User: Which surface of 14 kDa phosphohistidine phosphatase does this nanobody cover?

Target: MAAAEAEALGRVADVEIDGGGVFKYVLLRVRPRRAGAAGKEVVRGHGWAEYHADIYDKAAAELERQGLDCECLGGGRISHQHEEKKIHVYGYSVGFGRANHSVTTEKLKAKYPDYEITWADEGY

Starting nanobody: QWQLVESGGGLVQAGGSLRLSCTASGFTFSENNFGWYRQTAGNEREWVAFITKGGYTKYADSVKGRFTISRDNAKNTVYLQMNSLKPEDTAVYYCATVISRYGNEYAYWGQGTPVTVSS

The two are predicted to dock like this:
Amino acid sequence: MAAAEAEALGRVADVEIDGGGVFKYVLLRVRPRRAGAAGKEVVRGHGWAEYHADIYDKAAAELERQGLDCECLGGGRISHQHEEKKIHVYGYSVGFGRANHSVTTEKLKAKYPDYEITWADEGY
Amino acid sequence: QWQLVESGGGLVQAGGSLRLSCTASGFTFSENNFGWYRQTAGNEREWVAFITKGGYTKYADSVKGRFTISRDNAKNTVYLQMNSLKPEDTAVYYCATVISRYGNEYAYWGQGTPVTVSS
């Protein structure tokens, strides 16, 4: 693995989601392009996205400029109730399938340790 | 009116190849994301491959390294190149696009093209 790609992977945020509301999200696997390293999972969720694919395309383009490959592991929705410190992860992406919401939840717990965070496979 | 028309299916021996095509009309093709799905009798449709309008692709584990999804915006066509075919690849293959209404995603399906892989 090239040192630049390893440094770039380390700077990729595990979670980037909107500060509140109900929005689409994708779970991504990010890896250095030139290495067979395992990489890491990251969460991206935004209300500006009409499709799950919009979030993925933006993230993939940004990561490619840093020498990183990006695979979509599925999607869903996040309900982020900032004032109540609650997050709910649910649903699926028509194009990418359902993300493993338990993985997403573990990433969210690391960023929001004082939140009540729950998940379900049901819903859209 | 929107249409997705699949073609290129047929009978092939194991180890062989087929190229499926899906021609779209009535869409702004370059602004749409497309997928290939397959279905055997008595089962739900199984996702196979997906291509975004930005050209990024994803594959089911069962087909990685053997199948390639691609698109030609000038021809309004999505392709599925299927190599190293196995009997378990036998199915009806469907092209789909994702459409959005009121913030929800829905699949819009073609009619399907049958593929049979003999051992």

Advisor: It covers the target helix running from H52 to E64, neighbouring loop residues E50, Y51, S93 to F96 and Y124, and strand residues K24, E71, C72 and R77. Numbering is sequential along each chain, not an antibody scheme. All structures and outcomes here are computed predictions, and real binding may differ.

User: What does Y56K/G103A/Y106F do to the nanobody?

Advisor: This mutant scores below the starting design, which remains the baseline. In CDR2, binder Y56 lies against target Y56, D57, A60 and E64, hydrogen bonding to E64. Lysine makes a salt bridge to E64 but covers less of the helix. In CDR3, A103 keeps the backbone hydrogen bonds to target K24 and R77, and residue 106 still only grazes target V94. Lost ring packing may be the cost, though no change is isolated.

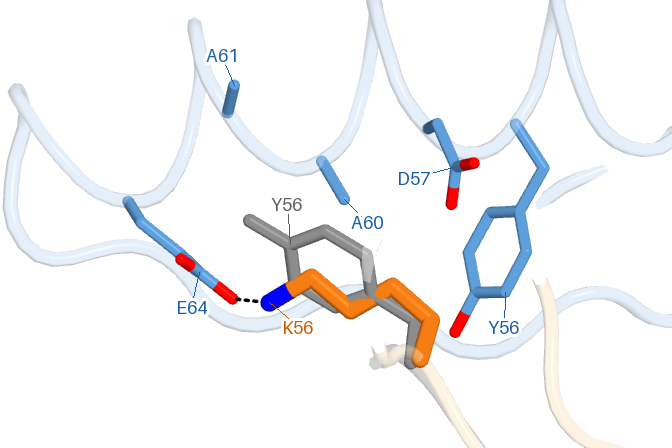
Binder Y56K, with the old side chain gray and the new one orange, beside target Y56, D57, A60 and E64 in blue. Dashes in these pictures mark polar contacts in a single prediction; the description keeps to bonds found in a majority of the models.

User: And E105T?

Advisor: It scores far below the baseline. This CDR3 glutamate nestles among target K24, Y51, H52, V94 and Y124, hydrogen bonding to the H52 side chain and the backbones of H52 and V94. The mutant has no reliable placement; threonine is probably too short to reach those partners.

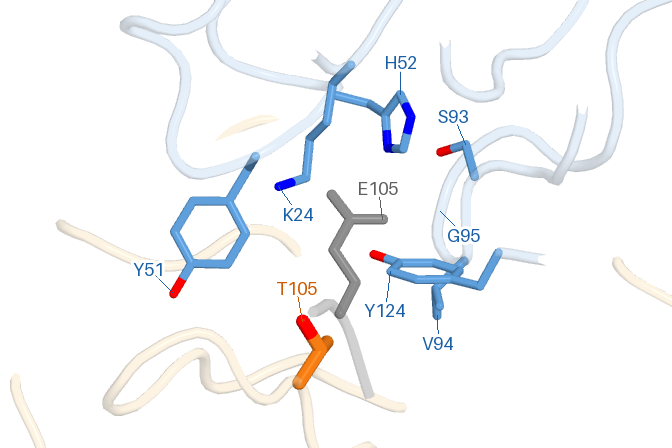
E105T overlaid on the earlier pose, among target K24, Y51, H52, V94 and Y124.

User: How about G103D?

Advisor: It scores about level with the baseline, so glycine stays. Aspartate preserves the backbone bonds to target K24 and R77 and adds salt bridges to both. The cost of shedding water from those charges may cancel the gain.

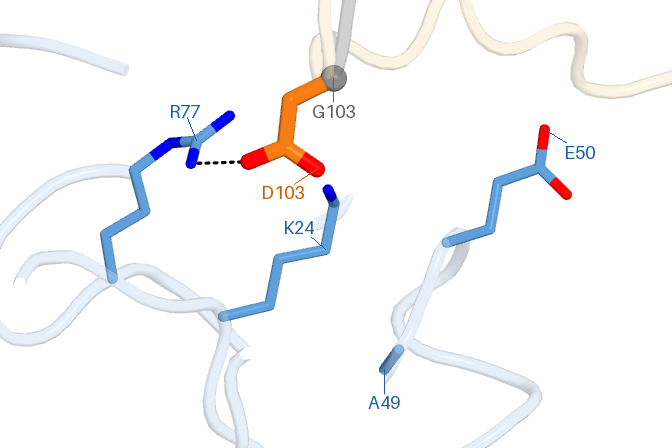
G103D beside target K24, E50 and R77.

User: What happens with G54L?

Advisor: The mutant scores above the baseline and replaces it. Glycine in CDR2 offers target D57 a backbone hydrogen bond, whereas leucine rests against that residue. Covering more of the helix surface plausibly helps.

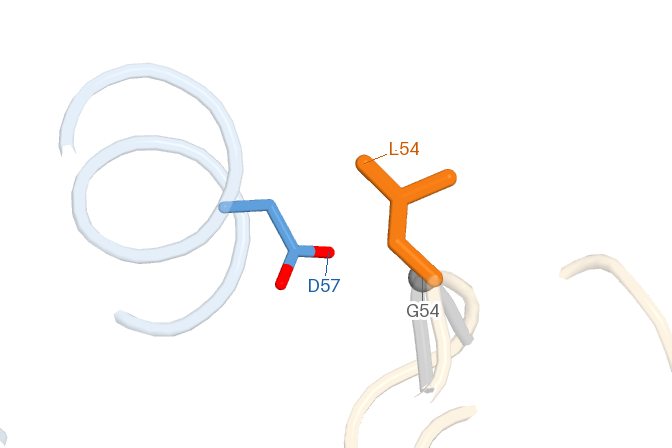
G54L next to target D57.

User: What about T52Y/V98M/I99G?

Advisor: That scores far below the baseline. Binder T52 fits against target A53, Y56 and D57 and hydrogen bonds to D57. In CDR3, V98 contacts target Y51 and V94, while I99 brushes Y51. The mutant's pose is uncertain. Larger side chains could crowd the interface and glycine could loosen the loop, but these effects cannot be separated.

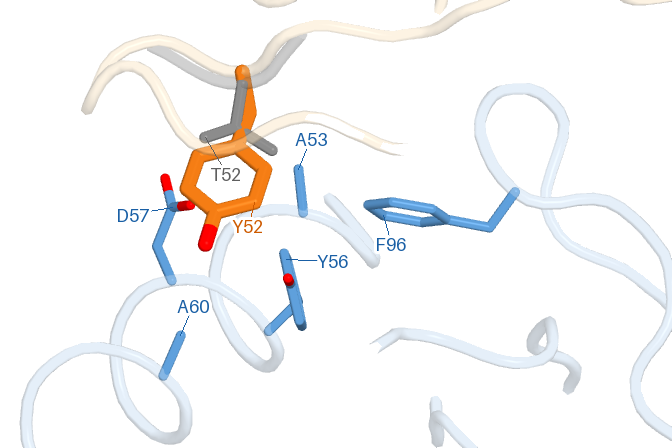
T52Y superimposed on the earlier pose, near target A53, Y56, D57 and F96.

User: And F50I/I99L/E105Y?

Advisor: This also scores far below the baseline, with no dependable pose. It removes the CDR2 ring lying on target G95 and F96, along with the glutamate bonded to target H52 and V94. Binder I99 has little contact to lose. The result agrees with E105T, although the other changes may contribute.

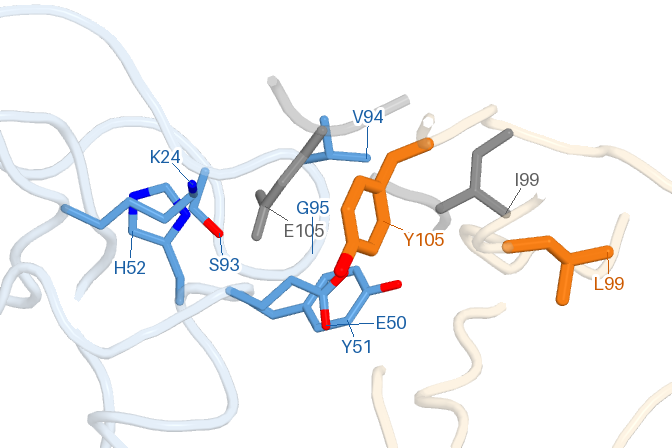
E105Y and I99L placed on the earlier pose, near target K24, Y51, H52 and V94.

User: What does Y102G do?

Advisor: It scores roughly even with the baseline and is not kept. Neither residue at this CDR3 position holds a lasting contact with the target.

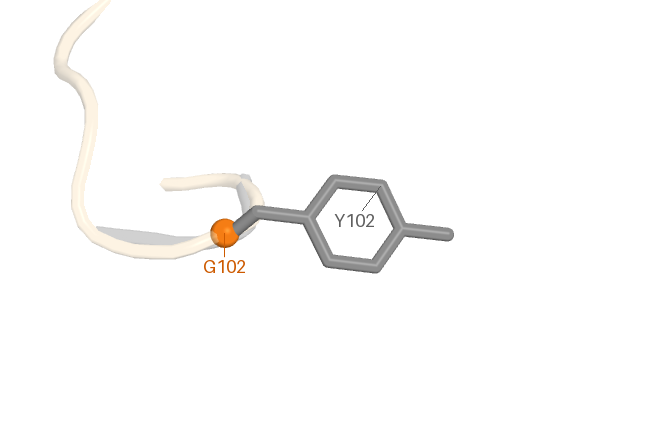
Y102G, with no target residue near enough to draw.

User: How does G103F fare?

Advisor: It scores below the baseline. The backbone bonds to target K24 and R77 persist, so the contacts do not explain the drop. Since aspartate is tolerated, a bulky nonpolar ring may be a poor match for these charged neighbours.

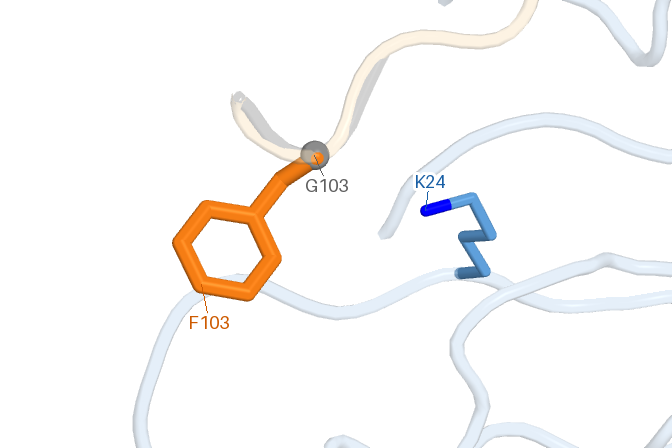
G103F beside target K24.

User: And L54K/S100K?

Advisor: The pair scores far below the baseline. Binder L54 leans on target D57, and S100 in CDR3 sits against target E50 and Y51. Lysines might seem suited to those acidic neighbours, yet the mutant cannot be placed with confidence. Crowding at 100 or lost leucine packing could be responsible.

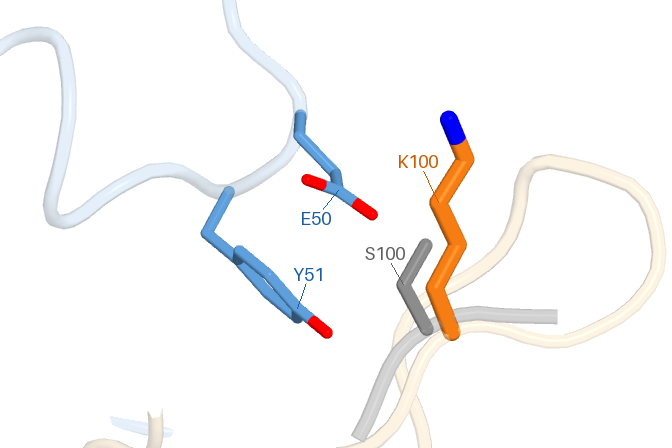
S100K near target E50 and Y51.

User: What about N33R/Y102N?

Advisor: This scores above the baseline, and both changes carry forward. In CDR1, N33 only skims target Y51 and A53, while the longer arginine packs against both. Binder L54 also gains a backbone hydrogen bond to target D57. Residue 102 still has no stable contact, which points toward arginine without proving its role.

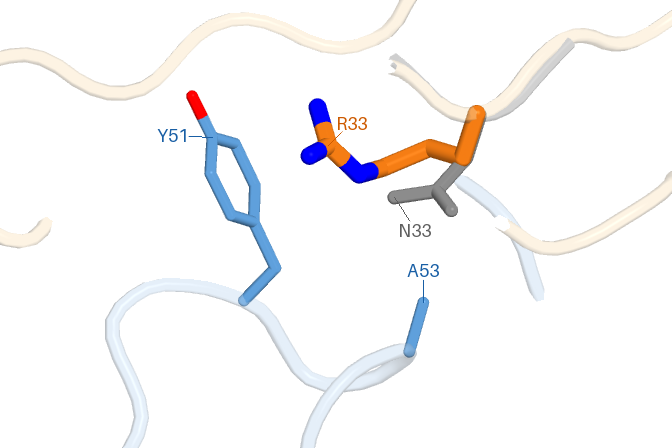
N33R beside target Y51 and A53.

User: What happens with K58A?

Advisor: It scores far below the baseline. This CDR2 lysine lies along target C72 and F96 and hydrogen bonds to both backbones, whereas alanine hardly reaches C72. Binder T52 also loses its contact with target A53, and L54 its bond to target D57. A new hydrogen bond from framework W47 to the target G95 backbone apparently cannot compensate.

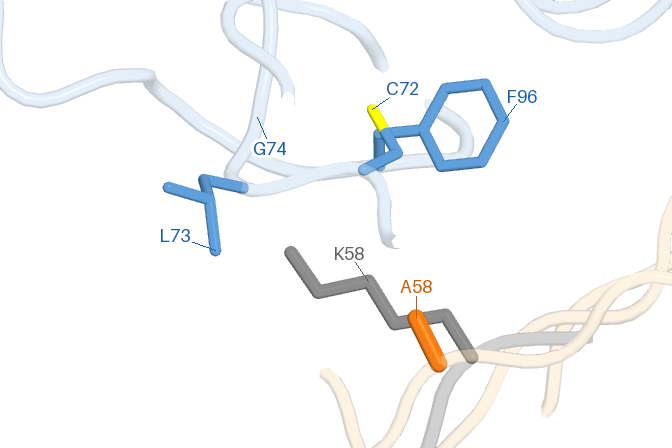
K58A near target C72, L73, G74 and F96.

User: And N102G?

Advisor: It scores about the same as the baseline, so asparagine stays. As with tyrosine, neither residue engages the target consistently.

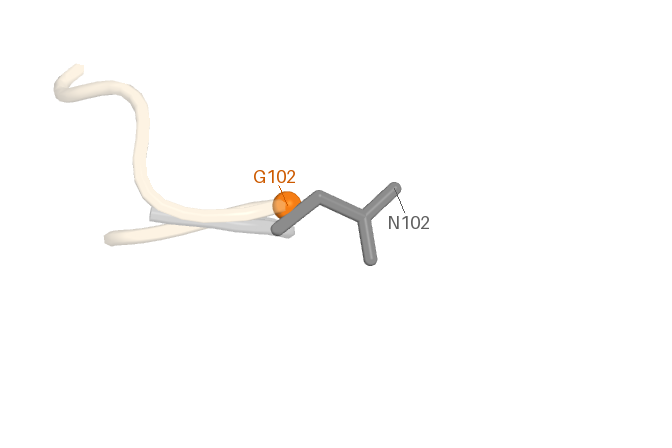
N102G, with no target residue within drawing range.

User: How does R33N/K58A/R101I fare?

Advisor: It scores above the baseline and takes its place. Back as asparagine, binder residue 33 packs against target A53 but no longer Y51. A58 touches target F96 without lysine's hydrogen bonds, and CDR3 residue 101 has no persistent contact before or after. Binder W47 gains a bond to the target G95 backbone, and the binder T57 backbone gains one to target Y56, while L54 loses its bond to target D57. Given how K58A fares alone, its effect seems to depend on the accompanying changes. CDR2 may settle differently, but the contacts do not say which change deserves credit.

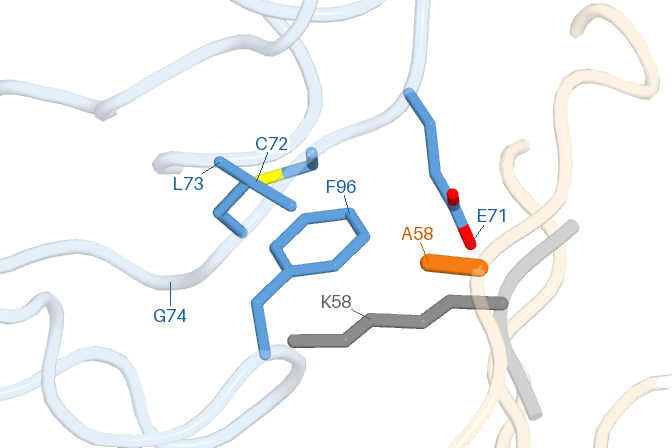
K58A beside target E71, C72 and F96.

User: What does Y56R do?

Advisor: The mutant scores below the baseline. Arginine forms salt bridges with target D57 and E64, replacing tyrosine's packing on D57 and hydrogen bond to E64. Binder N33 also loses contact with target A53. Together with the earlier lysine mutant, this suggests that the helix suits a flat ring better than a flexible positive side chain.

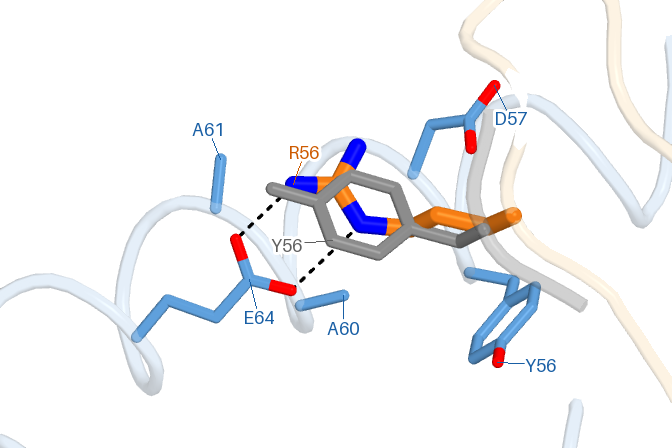
Binder Y56R against target Y56, D57, A60, A61 and E64.

User: And L54F/V98T/Y106D?

Advisor: It scores below the baseline. Phenylalanine contacts target D57 as leucine does, but the more polar T98 keeps target Y51 and loses V94. D106 merely brushes target V94 and Y124. Binder Y37 gains a bond to the target G95 backbone, while N33 loses packing against target A53, and E105 against target K24 and H52. A less snug CDR3 is a plausible cause, though no single change can be blamed.

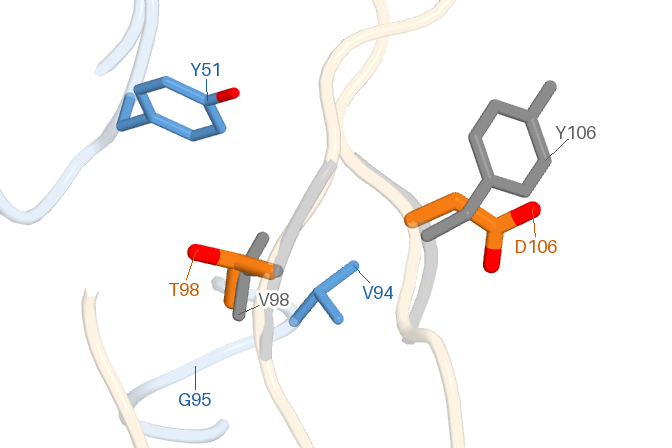
V98T and Y106D near target Y51, V94 and G95.

User: Which design ranks highest overall?

Advisor: The one differing from the start by G54L/K58A/R101I/Y102N. It scores far above the starting design, and its interface is predicted with confidence.

Its sequence: QWQLVESGGGLVQAGGSLRLSCTASGFTFSENNFGWYRQTAGNEREWVAFITKLGYTAYADSVKGRFTISRDNAKNTVYLQMNSLKPEDTAVYYCATVISINGNEYAYWGQGTPVTVSS

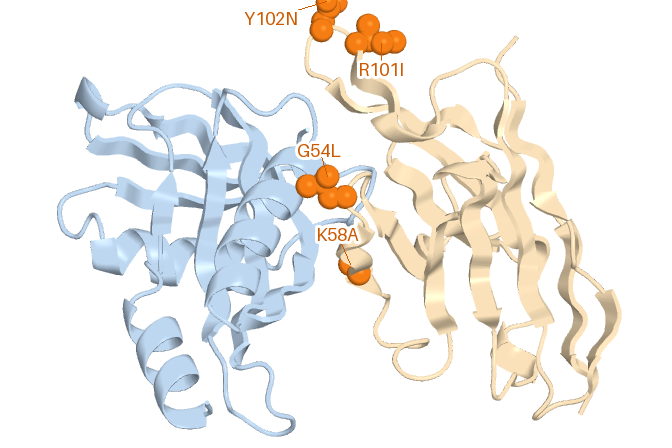
The whole final complex, with the target pale blue, the binder pale orange and side chains that differ from the start as orange spheres.

User: What does this target want from a binder?

Advisor: In CDR3, the predictions most clearly favor glutamate at 105, long enough to hydrogen bond with target H52 and V94. Nearby, nonpolar V98 and small S100 cover target Y51, while the G103 backbone bonds to target K24 and R77.

Along the target helix, they favor compact, hydrogen-bonding T52, leucine at 54 and tyrosine at 56. Aromatic binder residues Y37, W47 and F50 meet the target loop from V94 to F96, and framework K64 pairs with target E71. Support for binder positions 50, 52, 98 and 100 comes only from contacts and combined changes, and the framework positions are untested.

Binder position 102 is tolerant, whereas alanine at 58 is favored only alongside R33N/R101I. The predictions argue against shortening residue 105, putting a bulky ring at 103, or trading good packing for positive charge simply because an acidic target residue lies nearby.